The site on bacterial ribosome-binding factor A posed a problem of mixed chemistry. Arginines, with long, positively charged side chains, lay among aliphatic residues on a helix and its neighbouring loops, so a binder had to accommodate charge and hydrophobic surface side by side. The binder was a nanobody, and both chains are numbered sequentially rather than by an antibody scheme. All structures were computed, and every change in binding reflects a model's assessment of the interface, not a measurement.

Target sequence: MSIRTQRIGKEIQRIISDLLLKGELHDPRFAGMISFTKVDVAPDIRSAKVFYSCLGDEMELAATAEAIESARGFIQSEVAAQLVIRYSPKLSFHRDDSIAYGDKIERMLDKMVLDDD

Starting nanobody: EVQLVESGGGLVQPGGSLRLSCAASGFTFRRSVMAWFRQAPGKEREFVAESIGNIPPFYGASVVGRFTMSRDDSKNTVYLQMNSLRAEDTAVYYCAANVEGLEDDSYDYWGQGTLVTVSS

Computed backbone of the complex, before any changes:
């Protein structure tokens, strides 16, 4: 991961988080506690993985995933409009389980989680 | 033909300020990667600042908080505002551009440089 792709990823993260903060994502299923935690930009800058976390039960998590998928085109268009660089990366959305898993893992322990090499 | 022409260098006292300009031509400026580097006598070239299109600039550790990079797309020009100058900021300052790709941290074109001397 180059410094340049990291900086592009941080800017994409900022743009998307601002959409959420300013209420530009109008789907009522965004009512839960959601944050966009990380954006991994591919080395060729043609694609980027957007990670999000959400606090909630199984139904709230499913609703959030549906809301993100429903908003994907709008989010993609807003990033493309606001990010003035040579390529507009194609976005894919992935749940970041690290926050929920970190809580359990205080309990962490299942040391065996990492046993798979 | 791509050209990068720096200007604004000169002699300045410690604690003073100076503004450098780099006029660019021969490529699509708005979406380009533009950067400032510097080279002191006997030292390797040092990264100073980089602007990727409209993404907020990134700064080298030795200058962060004191230098500000900006772009004026209407004039195809980047600037480097240098405040709180120190003797160790004495160097030839170079403008650089990457116009072909974003995939690495390289630069395709370089200016001739402008000398900044910080001396009491």
């Amino acid at each position: 991961m180059s410094i340049r792709t990291q900086r592009i990823g941080k800017e994409i993260q900022r743009i998307i988080s601002d959409l959420l903060l300013k209420g530009e994502l109008h789907d009522p299923r965004f009512a839960g506690m959601i944050s966009f935690t990380k954006v991994d930009v591919a080395p060729d800058i043609r694609s980027a993985k957007v990670f999000y976390s959400c606090l909630g039960d199984e139904m709230e998590l499913a609703a959030t995933a549906e809301a993100i998928e429903s908003a994907r085109g709008f989010i993609q268009s807003e990033v493309a409009a606001q990010l003035v660089i040579r390529y507009s990366p194609k976005l894919s959305f992935h749940r970041d389980d690290s926050i929920a898993y970190g809580d359990k893992i205080e309990r962490m322990l299942d040391k065996m989680v990492l046993d798979d090499d | 033909e791509v050209q990068l022409v720096e200007s604004g260098g000169g002699l300045v006292q410690p604690g003073g300020s100076l503004r450098l300009s780099c006029a660019a031509s021969g490529f699509t400026f708005r979406r380009s990667v533009m950067a400032w580097f510097r080279q002191a006598p006997g030292k390797e070239r040092e990264f100073v600042a980089e602007s990727i299109g409209n993404i907020p600039p990134f700064y080298g550790a030795s200058v962060v908080g004191r230098f500000t990079m900006s772009r004026d797309d209407s004039k195809n020009t980047v600037y480097l505002q240098m405040n709180s100058l120190r003797a160790e900021d004495t160097a030839v300052y170079y403008c650089a551009a990457n116009v072909e790709g974003l995939e690495d941290d390289s630069y395709d074109y370089w200016g001739q440089g402008t000398l900044v001397t910080v001396s009491s």

In the starting model, the binder's CDR1 lay against target residues Val84 to Arg86. In CDR2, Glu50 formed salt bridges with the target's Arg4 and Arg7, while CDR3 reached its Arg4, Asp44, Ile45, Ile85 and Arg86. Each variant was compared with the template, the best design up to that point, and all replacements were in the binder.

## Variant 1

With F58N+D105F, predicted affinity fell. In CDR2, Phe58 had rested on the target's Ile3 and Arg7, whereas the smaller Asn kept only Arg7. In CDR3, Phe105 merely grazed target Arg4. Lost hydrophobic contact may have contributed, but the replacements were not separated.

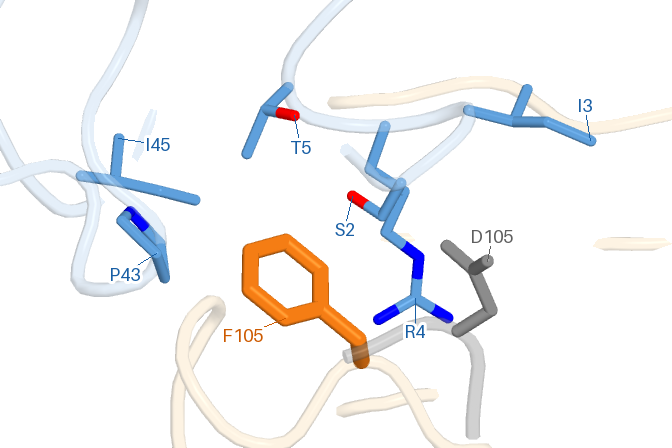
D105F near target Ser2, Ile3 and Arg4, with the old side chain in gray, the new in orange and target residues in blue. These views use one predicted model apiece and draw its polar contacts as dashes; the text follows the consensus of the predictions, so the two can differ.

## Variant 2

N54V+P56Y+F58E was probably a much poorer binder, and could not be placed reliably on the target. Asn54 had hydrogen-bonded to the backbone of target Gln82 and Val84, which a valine side chain cannot do. Removing the proline may also have reshaped CDR2.

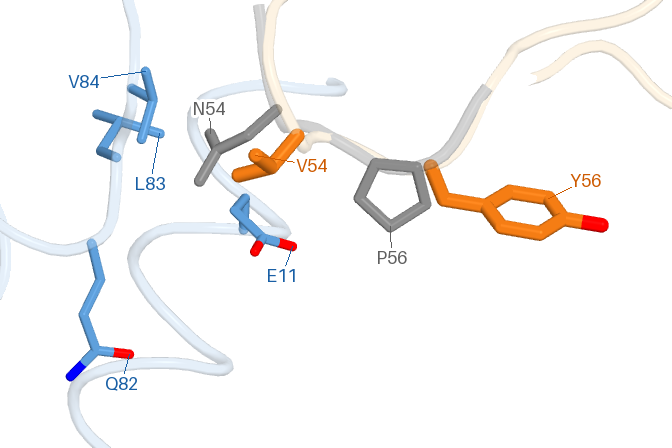
N54V and P56Y with target Glu11, Gln82, Leu83 and Val84.

## Variant 3

The computed verdict on G53R was greatly reduced binding, with no dependable arrangement of the complex. Gly53 had only brushed the target's Val84 and Ile85. Presumably a large side chain had no room there, or CDR2 needed the backbone angles that glycine permits.

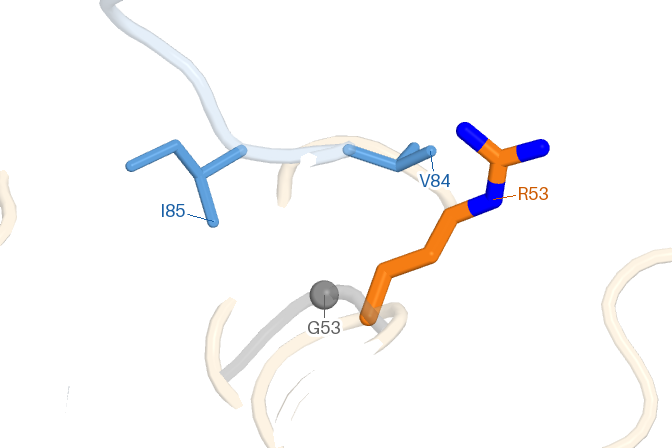
G53R laid onto the template's pose, beside target Val84 and Ile85.

## Variant 4

Adding I55L+F58V+E100N was expected to weaken binding. Leu55 gained the target's Arg7 but gave up Ile85, and Val58 no longer reached Ile3, suggesting poorer hydrophobic coverage by CDR2. In CDR3, Asn100 kept the backbone hydrogen bond to target Arg86.

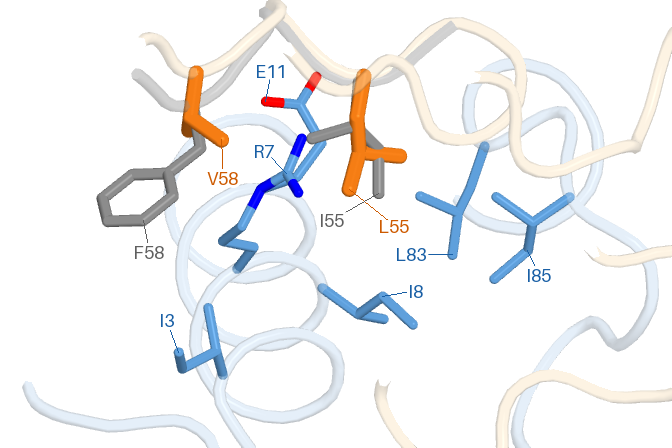
I55L and F58V among target Ile3, Arg7, Ile8 and Ile85.

## Variant 5

Where D104N+Y107F was made, modelled affinity was about preserved, and the template stood. Position 104 lost its backbone hydrogen bond to target Arg4, but the binder's Leu102 formed one, perhaps in compensation. Position 107 remained marginal to the interface.

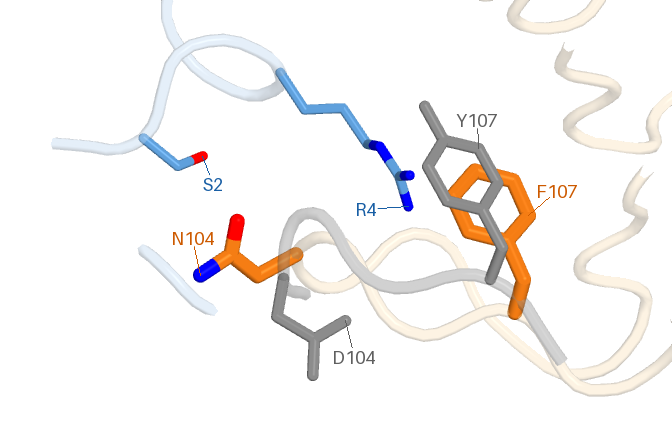
D104N and Y107F near target Ser2 and Arg4.

## Variant 6

Introducing R31E+I52L left predicted affinity essentially unchanged, and neither replacement was kept. In CDR1, Glu31 still lay against the target's Ile85 and Arg86 but lacked the arginine's hydrogen bond to the Ile85 backbone. Leu52 traded target Arg7 for Ile8 and Ile85, and CDR3 gained backbone bonds to Arg4. Gains and losses may have cancelled.

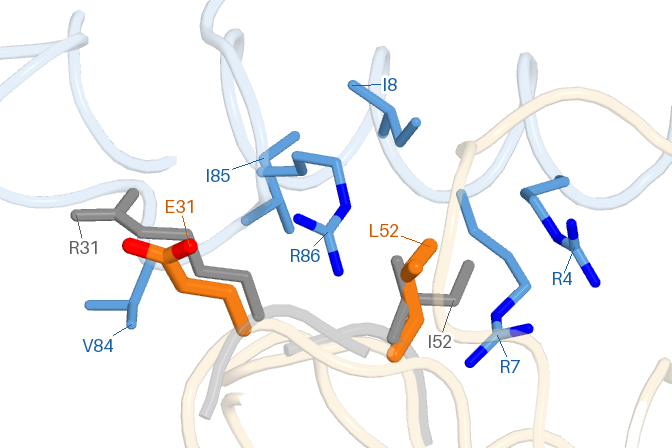
R31E and I52L with target Arg4, Ile8, Ile85 and Arg86.

## Variant 7

With L102Y, predicted affinity rose, and this variant became the template. Tyrosine retained the leucine's contacts with target Ile45, Ile85 and Arg86, extended to Ile8, and hydrogen-bonded to the Arg86 backbone. A ring tipped with a hydroxyl seemed well suited to a hydrophobic patch edged by exposed backbone. Nearby, the binder's Asp105 took over from Phe58 in contacting target Ile3.

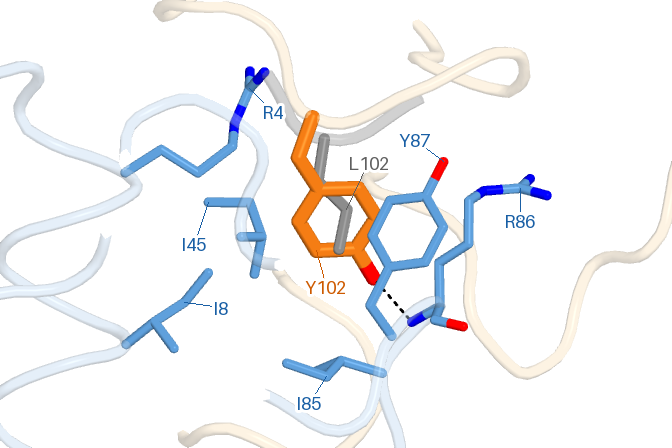
L102Y among target Ile8, Ile45, Ile85 and Arg86.

## Variant 8

G53Q+P56G probably bound far less well, and yielded no trustworthy complex. Position 53 again acquired a side chain close to target Val84 and Ile85. Meanwhile, exchanging rigid proline for flexible glycine may have loosened CDR2.

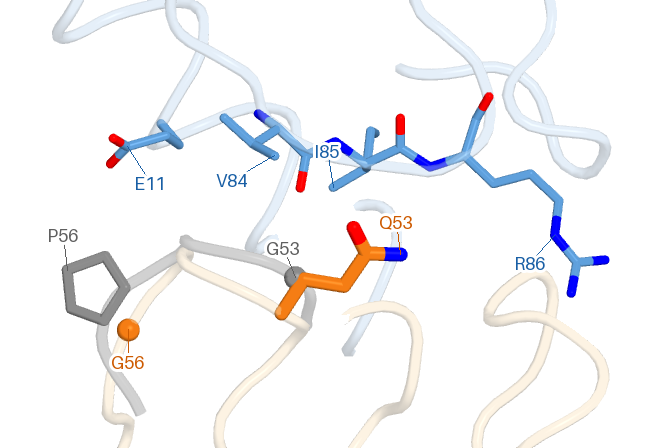
G53Q and P56G with target Glu11, Val84, Ile85 and Arg86.

## Variant 9

The model's verdict on R31M+Y102L was reduced binding. Met31 kept the arginine's packing but not its hydrogen bond to the target's Ile85 backbone. Leu102 lost target Ile8 and the bond to the Arg86 backbone, though it gained other contacts. Reversal of the earlier tyrosine gain was a plausible explanation.

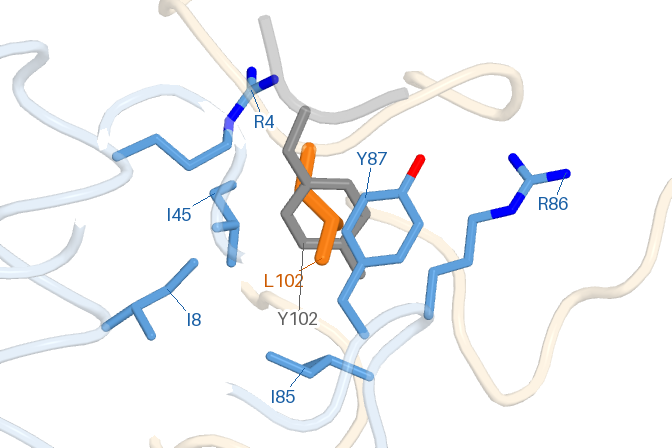
Y102L among target Ile8, Ile45, Ile85 and Arg86.

## Variant 10

Adding E100T+Y107E was expected to make binding much weaker, and the binding mode became uncertain. Glu100 and Tyr107 had scarcely reached the target's Arg86 and Arg4, respectively, so the contacts did not explain the result. An altered CDR3 conformation was one possibility.

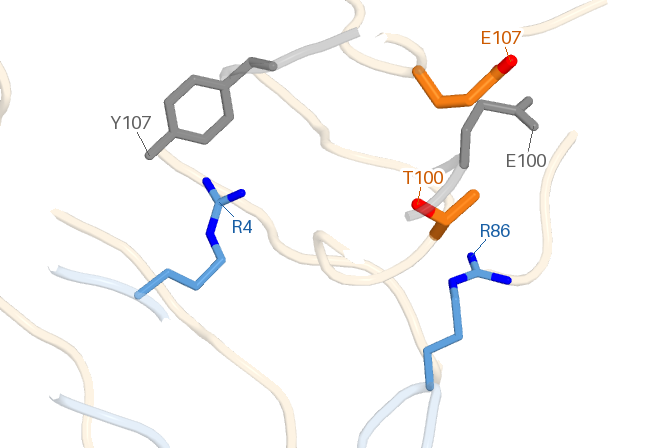
E100T and Y107E laid onto the template's pose, near target Arg4 and Arg86.

## Variant 11

Where S106N was made, computed affinity dropped. The backbone of Ser106 had hydrogen-bonded to target Arg4, which Asn106 hardly approached. The binder's Val33 also lost Arg4, and Asp105 its bond to the target's Ile3 backbone. Despite some new contacts, the larger side chain appeared to unsettle the fit around Arg4.

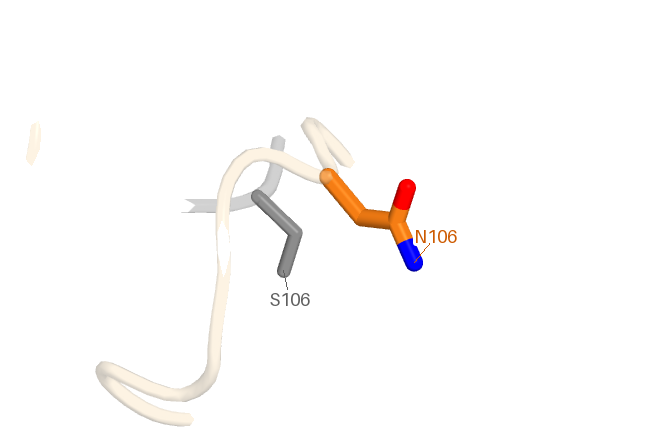
S106N, with no target residue close enough to be drawn.

## Variant 12

Introducing R31I+I55M increased predicted affinity, and both replacements entered the template. Met55 kept the target's Ile8, Glu11 and Leu83 and exchanged Ile85 for Arg7, while Ile31 gave up Val84 and the bond to the Ile85 backbone. A flexible methionine may have fitted the helix face better. However, Leu55 had touched the same residues in a poorer variant, so the contacts alone could not account for the gain.

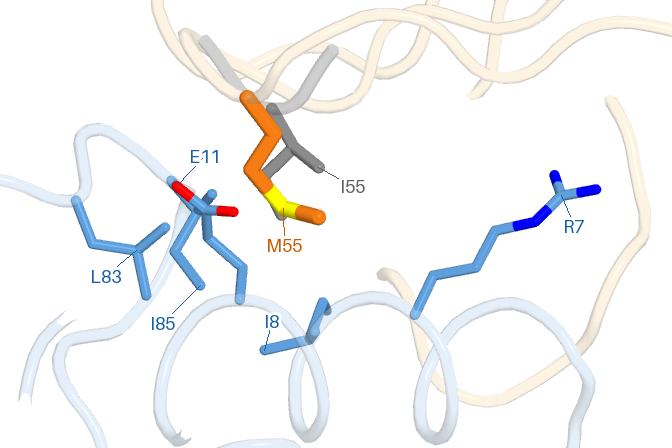
I55M with target Arg7, Ile8, Glu11, Leu83 and Ile85.

## Variant 13

With Y102R, predicted affinity fell sharply. All of the tyrosine's packing and its bond to the target's Arg86 backbone disappeared, leaving only a backbone bond to Arg4. The binder's Val99 lost its bond to Arg86 too. A cation was probably ill suited to a hydrophobic patch flanked by arginines.

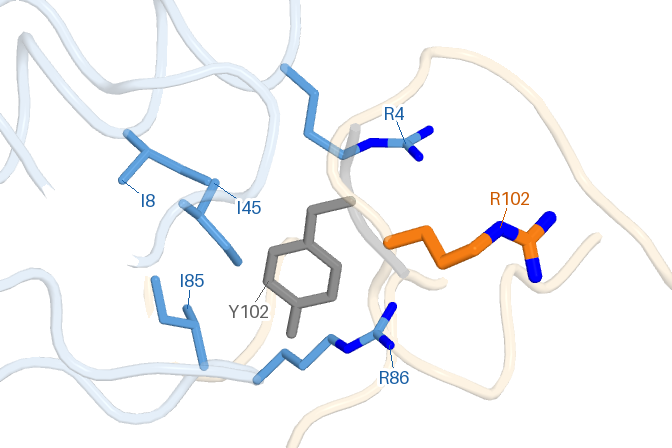
Y102R with target Arg4, Ile8, Ile45, Ile85 and Arg86.

## Variant 14

F58Q+Y102V+D104T was probably a weaker binder. Gln58 added a hydrogen bond to target Arg7, and Thr104 switched from Arg4 to Ser2. Val102, however, touched only target Asp44, leaving the isoleucine patch. The new polar contacts apparently did not make up for this.

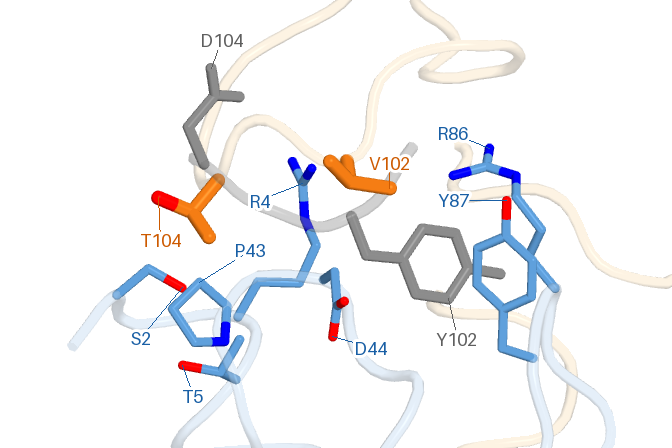
Y102V and D104T with target Ser2, Arg4, Asp44 and Arg86.

## Variant 15

The computed verdict on I31R+F58L+V99W was improved binding, and all were carried forward. The restored Arg31 recovered target Val84 and the bond to the Ile85 backbone, and Leu58 stayed on Arg7. In CDR3, Trp99 kept the backbone bond to target Arg86 and also packed against that residue, a pairing that often favours aromatic rings. Tyr102 ceased to touch target Ile8, while Met55 gained Ile85. No single replacement could be credited.

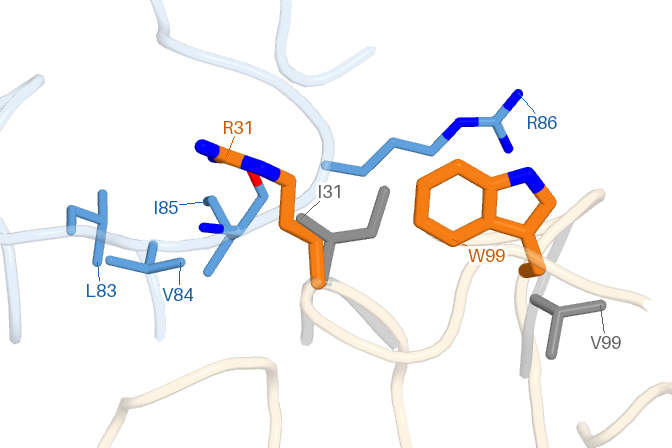
I31R and V99W beside target Val84, Ile85 and Arg86.

## Variant 16

Adding R31F+Y102D+E103F was expected to weaken binding greatly. Phe31 lacked the bond to the target's Ile85 backbone, and Asp102 withdrew from the hydrophobic patch. Although Phe103 reached target Arg4, Ile8 and Ile45, it apparently could not substitute for the tyrosine. The binder's Asn54 also lost its bonds to target Val84.

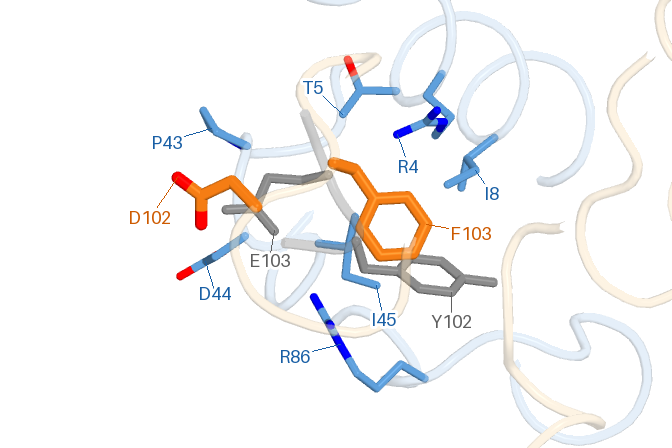
Y102D and E103F near target Arg4, Ile8, Pro43 and Ile45, with the old binder laid onto the new pose.

## Variant 17

Where I52Q+G53F+Y102G was made, modelled affinity dropped steeply, and no credible placement emerged. Ile52, which had lain against target Arg4 and Arg7, became polar, position 53 became bulky, and position 102 lost its side chain. Any of these could have been responsible.

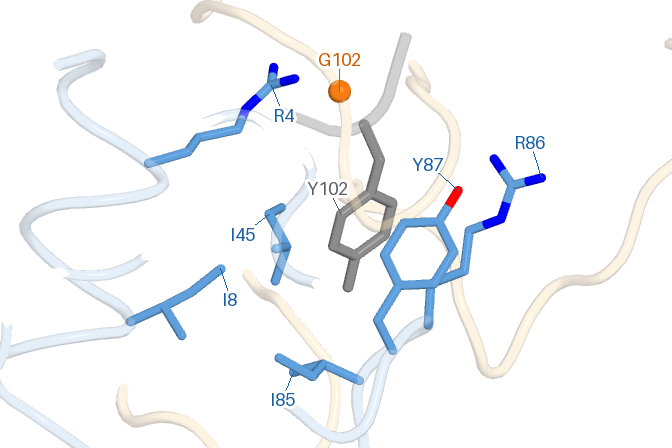
Y102G laid onto the template's pose, with target Ile45, Ile85, Arg86 and Tyr87.

## Variant 18

Introducing E50Y+M55F greatly decreased predicted affinity and left the complex poorly defined. Tyrosine could not reproduce the salt bridges from Glu50 to target Arg4 and Arg7. A rigid ring at position 55 may also have crowded the target's Ile8 and Leu83.

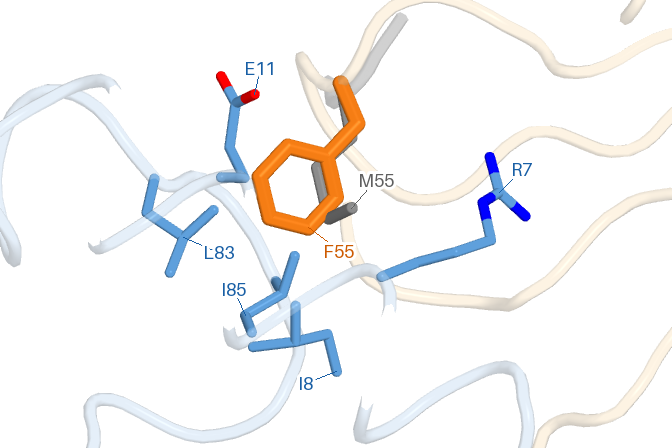
M55F laid onto the template's pose, with target Arg7, Ile8, Leu83 and Ile85.

## Variant 19

With R31Y+P56K+E103D, predicted affinity fell markedly. Tyr31 kept its packing but lost the bond to the target's Ile85 backbone, and Asp103 exchanged target Ser2 and Ile45 for Pro43. Lys56 retained the backbone bond to target Arg7 but brought a like charge near it. The binder's Asn54 lost its backbone pairing with target Val84, suggesting that CDR2 had shifted.

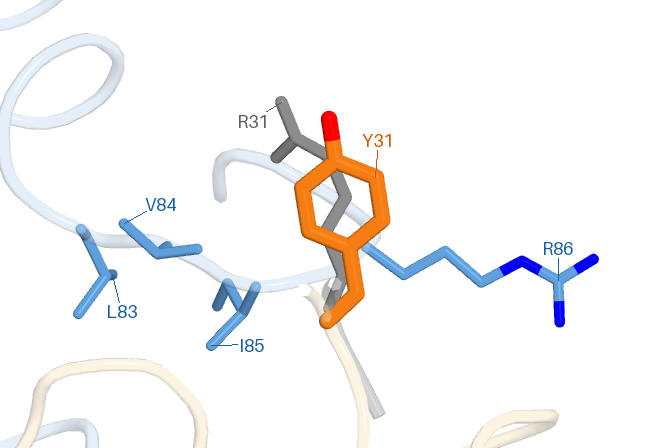
R31Y beside target Leu83, Val84, Ile85 and Arg86.

## What the target favoured

The best design was variant 15, which differed from the start by I55M+F58L+V99W+L102Y. It was predicted to bind far better than the starting nanobody, although confidence in its interface was only moderate.

Final nanobody: EVQLVESGGGLVQPGGSLRLSCAASGFTFRRSVMAWFRQAPGKEREFVAESIGNMPPLYGASVVGRFTMSRDDSKNTVYLQMNSLRAEDTAVYYCAANWEGYEDDSYDYWGQGTLVTVSS

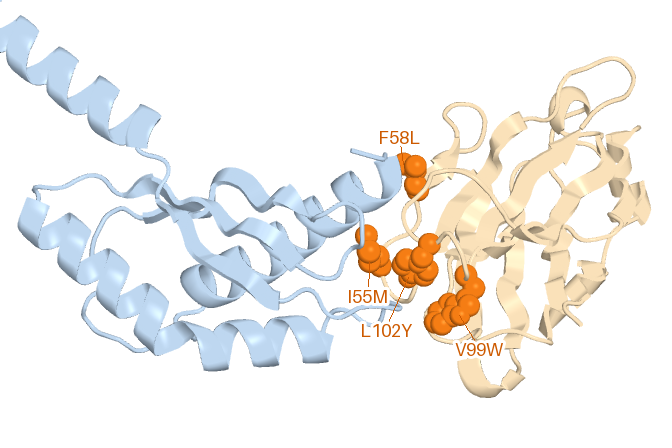
The final complex, with the target in pale blue, the binder in pale orange and side chains that differ from the start as orange spheres.

The predictions most clearly favoured tyrosine at binder position 102, covering the target's Ile45 and Ile85 while bonding to the Arg86 backbone. They also favoured flexible, hydrophobic Met55 against the target helix, Leu58 on its Arg7, and aromatic Trp99 with Arg31 along its Val84 to Arg86 loop, although these were tested only in combinations and position 31 tolerated other side chains. Acidic Glu50 and aliphatic Ile52 met the target's Arg4 and Arg7, Asn54 supplied an amide to the target backbone, and the CDR3 backbone bonded to Arg4.

The models argued against enlarging Gly53, placing arginine at 102, or exchanging Ser106 for asparagine. Less directly, they discouraged small or acidic residues at 102, the loss of Glu50, Asn54 or Pro56, and the joint change E100T+Y107E. Overall, they favoured hydrophobic packing paired with backbone hydrogen bonds, an acid facing the helix arginines, and loops that kept their shape.